The target was an RnfH family protein from Pseudomonas.

Target sequence: MAEHLAIEVALALPERQWLLSLELEEGATVAQAVLASGLLDQLTPEQREGYRVGIFGKQVAKPEERTLLEGERVEIYRPLLADPKESRKRRAEKARAKAGL

Starting nanobody, numbered sequentially along its chain: EVQLVESGGGLVQAGGSLRLFCAASGFTFSDSVMAWLRQAPGKRREWVAYISPGGIILYADSVRDRFTISRDNAKNTVSLQMNSLKPEDTAIYFCAAGDQDEGGNPYRQTVKTHWGQGTQVTVSS

Predicted structure:
């Protein structure tokens, strides 16, 4: 008898929003909920590289480690730096970080 | 009835390869997210590989460059090619599917997650 969690995953874009109800196995993480929702298909490749996730308006720093509780709503946020100028700056910073790996 | 049946597990020596298969029925496979997860003894079930309907593929860092997920929408199968296997890869591997509700409110959809029963992979040193 598997224990299930009922949770929601939300994504809002300027032209459309999604609110999906998911039933996940107990112990599921925020990262698993995002993947199971399929909503990453709605993001551009750049947005998928820089999106953030939250629960009830609070950002989750390590989605792969944060386990979910019954009734929580995972929120997928577009990258904070949607401004083209800021996006160029952040890509340059990220490229330097990758080069230092 | 939704069914996910894993196969291809077994015993293999370190450095070897296995290919897992998952046969799916009872839902619209081509519209579904498919994934492999695994659970090693004494550990929490962890995500391994993901493939979306749109062809987005993601891997856990621990298996990147060694495992390859693929799907065949004509046969309703998803597979996981596992190369360069390590003892740390020993686990029960589960196929999972995110099945979307067809119809209803376009702003509030339900995704039912289905799980297979798992197939054992054992990697000996």

All structures and effects on binding described here were computed, not measured.

The first step was S52F/T113N, which was predicted to leave the nanobody a poorer binder than the starting design, its template. In the template, S52 of CDR2 formed a hydrogen bond with target D41, and T113 of CDR3 formed one with the backbone of target E23. The variant could not be placed reliably on the target. Phenylalanine is bulky and has no hydroxyl to offer a carboxylate, which may explain the loss, although the two mutations were not tested separately.

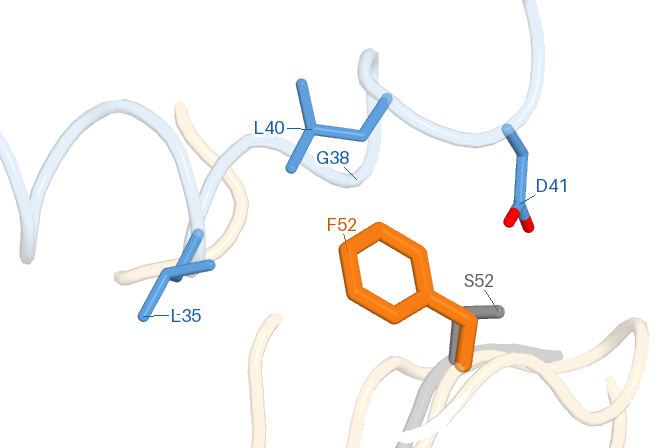
S52F laid onto the template's pose near target L35, G38, L40 and D41, with the old side chain gray, the new one orange and target residues blue. Only one of the repeated predictions is pictured each time, with dashes for its possible hydrogen bonds; a bond that most other predictions lack is treated as absent in the text.

Once I56H was in the sequence, predicted affinity was lower. I56 of CDR2 had rested against target L40, D41 and R48, a helical part of the surface. No dependable arrangement emerged for the histidine variant, but a flat, polar ring would plausibly fit there less well than a branched hydrocarbon. The template kept its isoleucine.

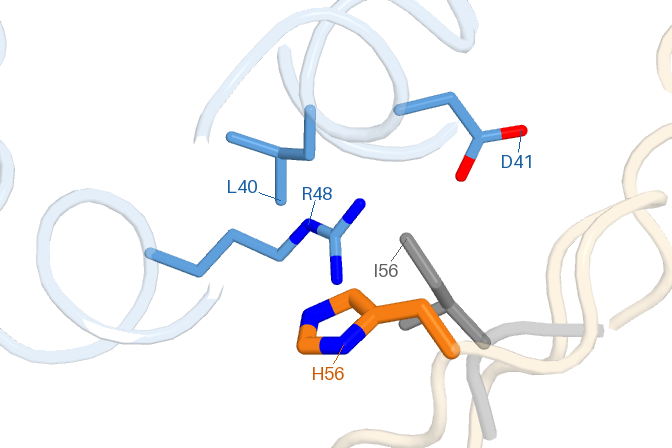
I56H beside target L40, D41 and R48.

The expected effect of P53R was that binding became neither stronger nor weaker. The CDR2 proline only grazed target D41, and arginine did the same, forming no salt bridge despite its complementary charge. Elsewhere, binder V111 lost its packing against target L20. The mutation was not carried forward.

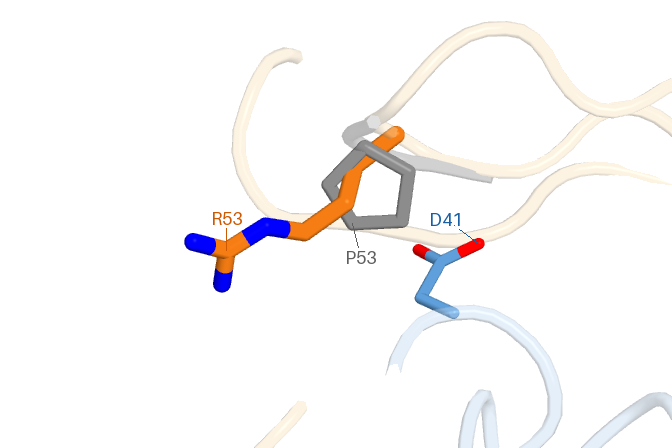
P53R beside target D41.

With S52T, the nanobody was expected to bind far more tightly. Threonine preserved the hydrogen bond from this CDR2 position to target D41, while binder I56 gained packing against target L35 and binder L58 against target A31. Threonine carries a hydroxyl as serine does, but its extra methyl group adds nonpolar surface and restricts its conformations. It may therefore have settled the loop more closely against the helix without sacrificing the polar contact. This variant became the template.

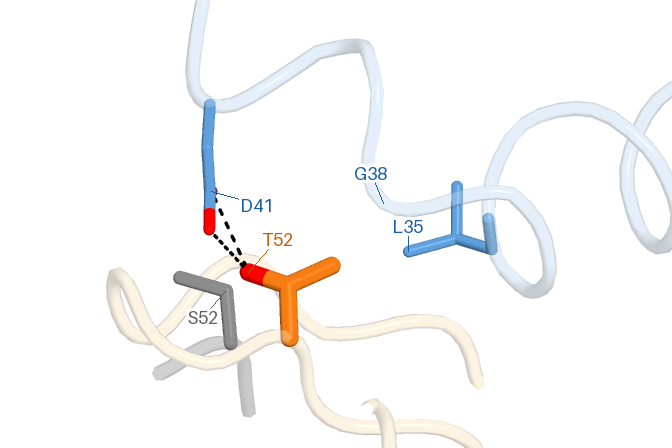
S52T with target L35, G38 and D41.

Against the new template, V33N/R108K was predicted to make a far poorer binder. V33 of CDR1 had packed against target A36. R108 of CDR3 had formed a salt bridge with target E8 and leaned on target L19, close to the like charge of target R73. The variant gave no trustworthy pose. Asparagine put a polar amide at a nonpolar contact, whereas lysine conserved the charge, so V33N was the more suspect mutation on chemical grounds. Neither was kept.

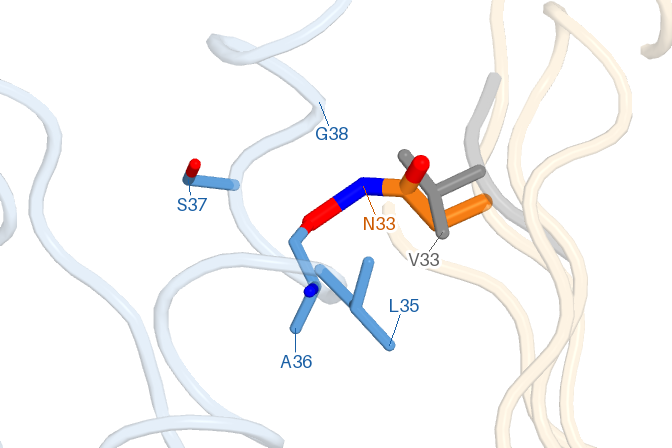
V33N near target L35, A36, S37 and G38.

Once G54W was introduced, computed affinity fell sharply. G54 of CDR2 had bonded to target D41 through its backbone, and the tryptophan variant had no well-defined placement. Glycine allows a close approach and backbone angles that other residues adopt with difficulty. A large indole probably interfered with one or both, and the template was left as it was.

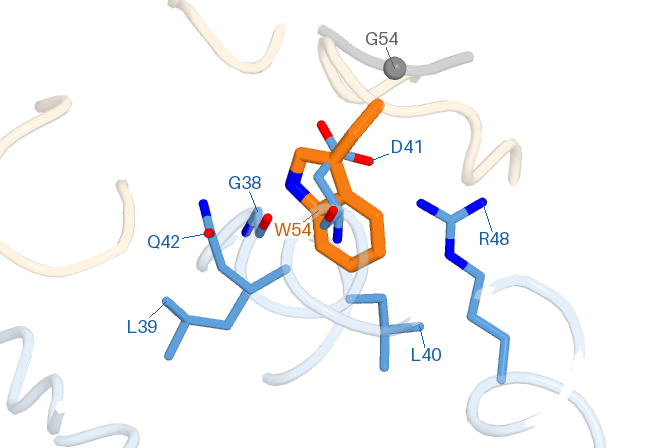
G54W laid onto the template's pose, with target G38, L39, L40, D41, Q42 and R48.

The predicted effect of Y50L/G54F, both in CDR2, was much weaker binding. Y50 had formed a hydrogen bond with target Q32 and lain across target Q32, L35 and A36. Leucine could supply neither its hydroxyl nor its broad ring, while phenylalanine replaced the glycine bonded to target D41. The new contacts could not be established. Given the preceding step, bulk at position 54 might alone have sufficed, so the cost of Y50L remained unknown. The pair was dropped.

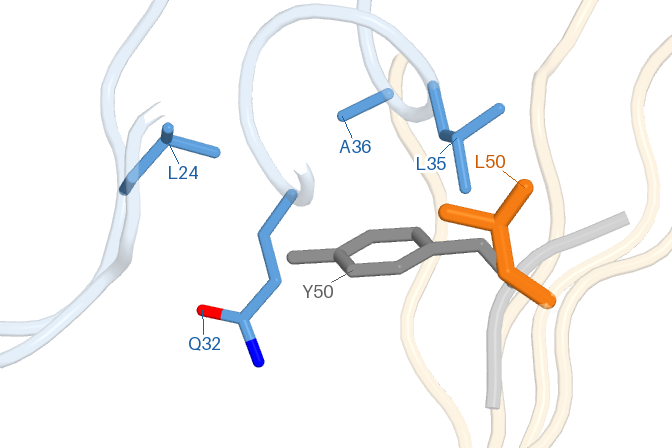
Y50L with target L24, Q32, L35 and A36.

With T52S/T110N, the nanobody was expected to bind less tightly. Serine still formed the hydrogen bond to target D41, and position 110 of CDR3 made only glancing contact with target S21 as either threonine or asparagine. These contacts did not explain the decline. The earlier comparison of serine and threonine alone, however, pointed to the missing methyl group at position 52. The template retained both threonines.

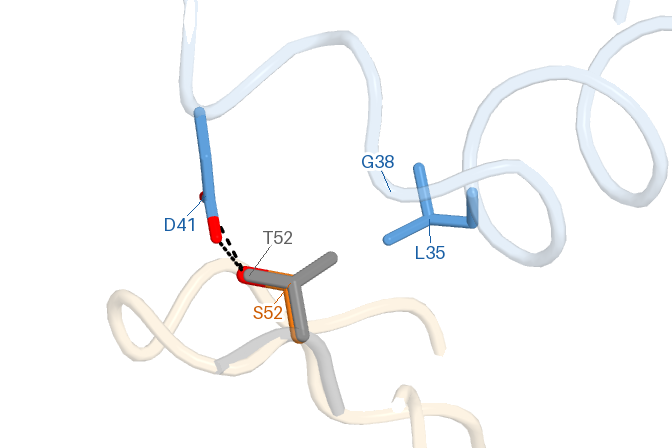
T52S with target L35, G38 and D41.

Relative to the template, G54Y/L58V was predicted to leave a much poorer binder. The mutations replaced the glycine bonded to target D41 and shortened a CDR2 leucine that had packed against target A31 and L35. No reliable complex was obtained, and the pair was set aside. Valine may have fallen short of the helix, but its contribution was not isolated. All three variants with an aromatic residue at position 54 had fared very badly, consistent with a lack of room there.

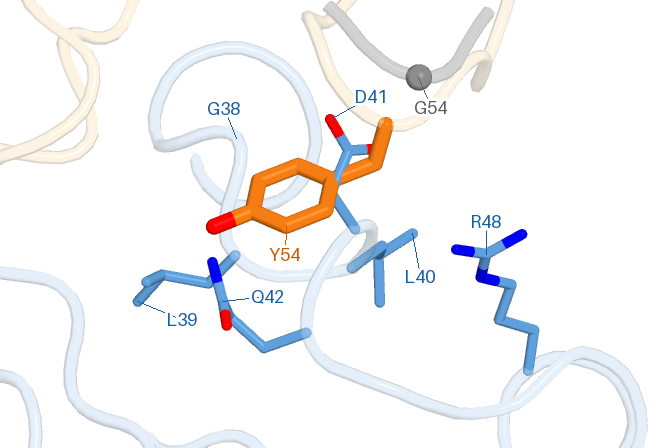
G54Y laid onto the template's pose, with target G38, L39, L40, D41, Q42 and R48.

Once Q100W was in place, modelled affinity was essentially unchanged. The CDR3 glutamine had only brushed target L20 and S37, whereas tryptophan packed against target W18, L20 and L39. An indole suits such hydrophobic neighbours, and the contacts did not reveal why it brought no benefit. Added packing evidently did not guarantee a better design, and the template kept Q100.

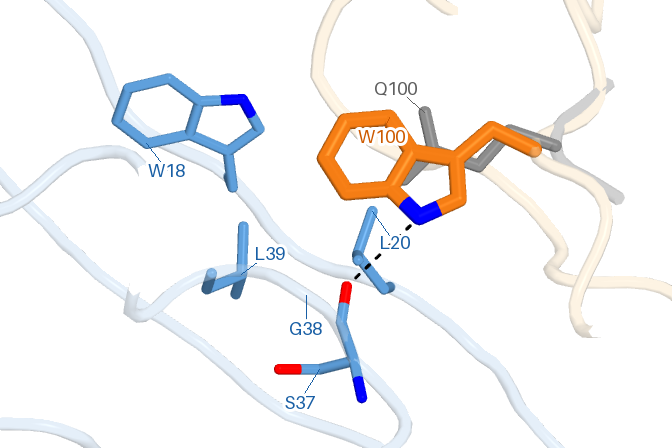
Q100W among target W18, L20, S37, G38 and L39.

The predicted effect of P53G/Q100R was stronger binding. Where proline had scarcely reached target D41, G53 made a backbone hydrogen bond to it, joining binder T52 and G54 around the same residue. Replacing proline frees a backbone NH and loosens the turn, both of which could help a loop cradle a carboxylate. In CDR3, R100 packed against target L20, presumably helped by its long aliphatic stem. Either mutation or both could have produced the gain, and they entered the template together.

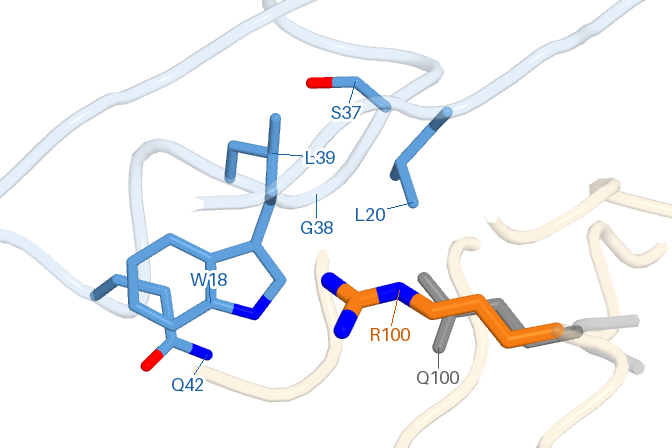
Q100R among target W18, L20, S37, G38, L39 and Q42.

With S32A/E102P, the nanobody was expected to bind about as tightly as this template. Neither position 32 in CDR1 nor position 102 in CDR3 held a persistent contact with the target before or after mutation. That probably explained why the loss of a hydroxyl and a charge, and even the arrival of a proline, were tolerated. The pair was not adopted.

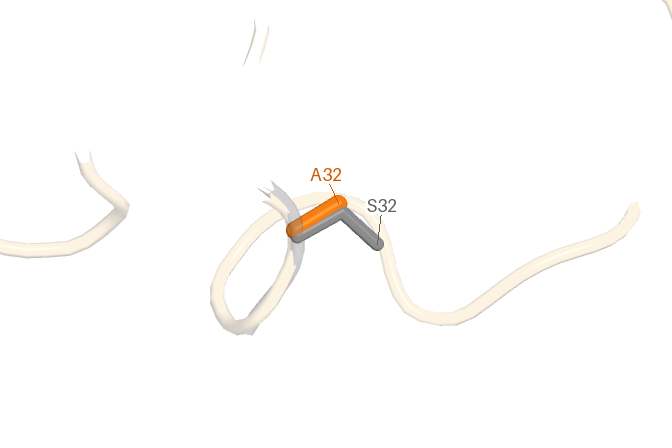
S32A, with no target residue close enough to be drawn.

Against the template, Y107P/R108K was predicted to leave an equivalent binder. Y107 of CDR3 had skirted target Q17, W18 and L19, and proline remained in light contact with Q17 and L19. K108 kept the packing against target L19 but lost both the salt bridge to target E8 and the proximity to target R73, so an attraction and a repulsion may have cancelled. Although not carried forward, this variant added to the suspicion that V33N had caused the loss in V33N/R108K.

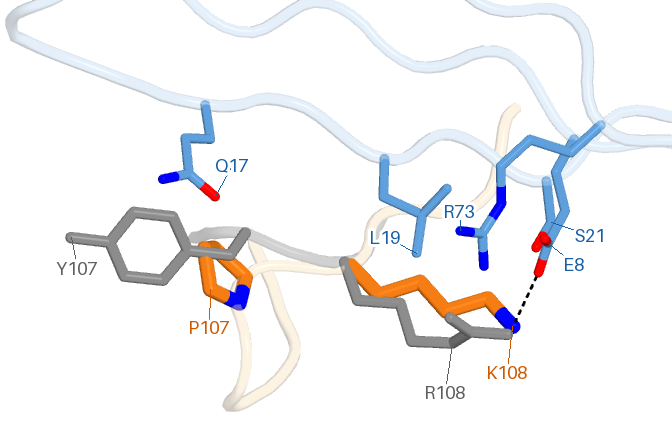
Y107P/R108K with target E8, Q17, L19, S21 and R73.

Once I56R was in the sequence, predicted affinity was far lower. The template's isoleucine packed against target L35, L40 and R48. Arginine retained only the contact with R48 and brought its own positive charge close to that residue. The loss of both leucine contacts, compounded by repulsion, offered a plausible explanation, and I56 stayed.

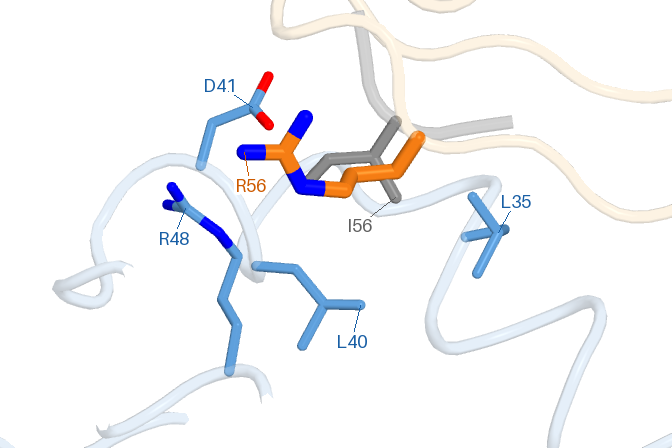
I56R with target L35, L40, D41 and R48.

The computed effect of I56N/Y107P was that binding became much weaker. N56 formed a hydrogen bond to target D41 but gave up the packing against target L35, L40 and R48, and P107 had no lasting contact. Binder R100 also exchanged its packing against target L20 for a hydrogen bond to the backbone of target S37. Since Y107P had been tolerated alongside R108K, I56N was the likelier cause: new hydrogen bonds apparently did not repay the lost hydrophobic contact. Both mutations were discarded.

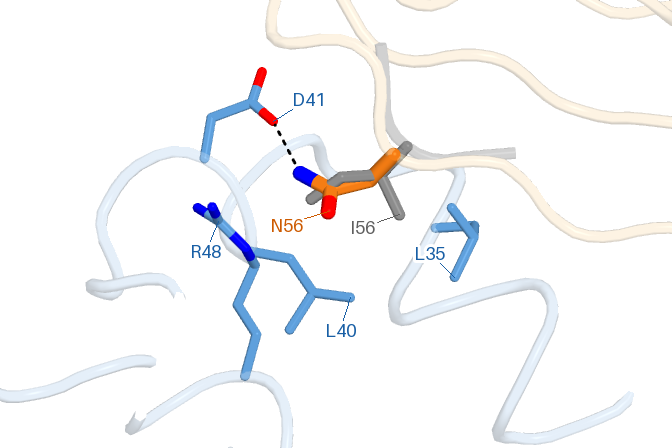
I56N with target L35, L40, D41 and R48.

With T52K, the nanobody was expected to bind far less tightly. In place of threonine's hydrogen bond, lysine formed a salt bridge with target D41 and packed against it and target G38, but the whole binder shifted. Binder V33 lost its packing against target A36, and binder W47 and Y50 lost theirs against target Q32. New contacts joined binder L37, W47 and Y107 to target Q32, L35 and R16, respectively. Lysine seemed too long to pair with the aspartate without displacing the surrounding interface, and T52 was retained.

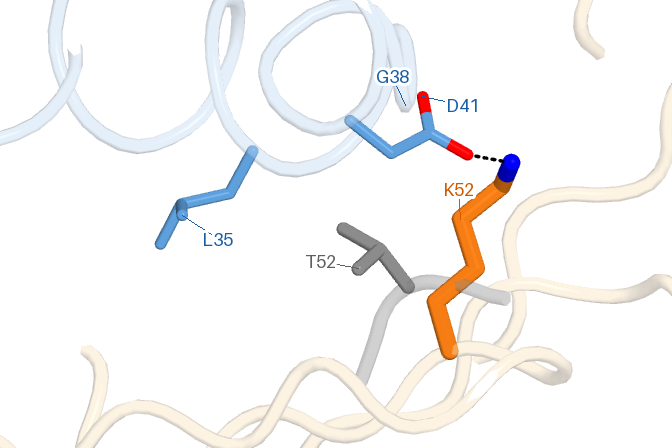
T52K with target L35, G38 and D41.

The expected effect of I57Q/R108K was no appreciable change in binding. Position 57 of CDR2 was only marginally in contact with target L35 as either residue. This time K108 preserved both the salt bridge to target E8 and the packing against target L19, without lying close to target R73. Binder Y50 gained a hydrogen bond to target Q32, while framework R45 lost its salt bridge to target E25. These exchanges may have balanced, and the template was not replaced.

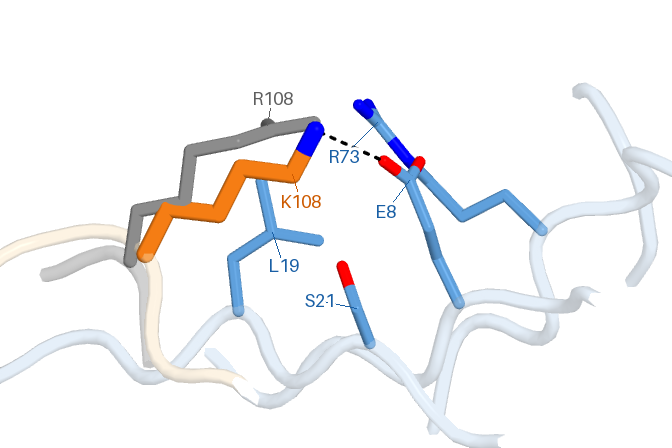
R108K with target E8, L19, S21 and R73.

The best design of the series carried S52T/P53G/Q100R. It was predicted to bind far better than the starting nanobody, and its interface was modelled with confidence.

Final sequence: EVQLVESGGGLVQAGGSLRLFCAASGFTFSDSVMAWLRQAPGKRREWVAYITGGGIILYADSVRDRFTISRDNAKNTVSLQMNSLKPEDTAIYFCAAGDRDEGGNPYRQTVKTHWGQGTQVTVSS

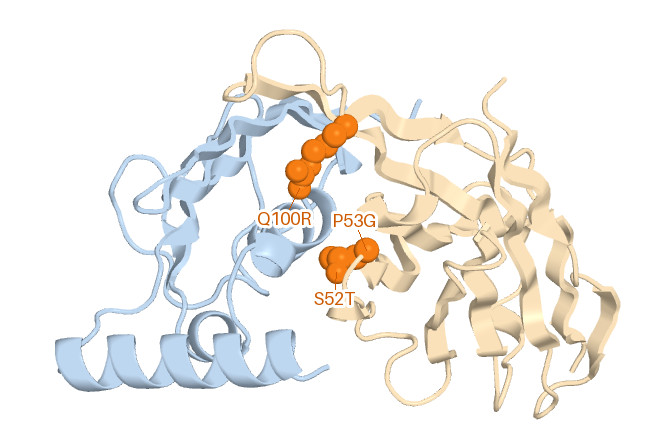
The final complex, with the target pale blue, the binder pale orange and the side chains that differ from the start as orange spheres.

Taken together, the predictions favored a compact CDR2 turn around target D41, with threonine at binder position 52 and glycines at 53 and 54 bonding through their backbones. Beside this polar centre they favored nonpolar packing: binder I56 against target L35, L40 and R48, supported by binder V33, Y50 and L58 on the helix bearing target A31, Q32, L35 and A36. The evidence was firmest for T52, G54 and I56, each supported by a single mutation. CDR3 paired with the target strand at L19 and S21 through the backbones of Q109 and V111, and covered target L20 with those residues and R100. Framework R45 and W47 met target E25 and Q32, but like Q109 and V111 they were never varied. Binder positions 32, 57, 102 and 107 appeared permissive, and 108 appeared to accept either arginine or lysine. The changes to avoid, by these predictions, were long or bulky side chains at 52, aromatic rings at 54, polar or positively charged residues at 56 and, less certainly, a polar residue at 33.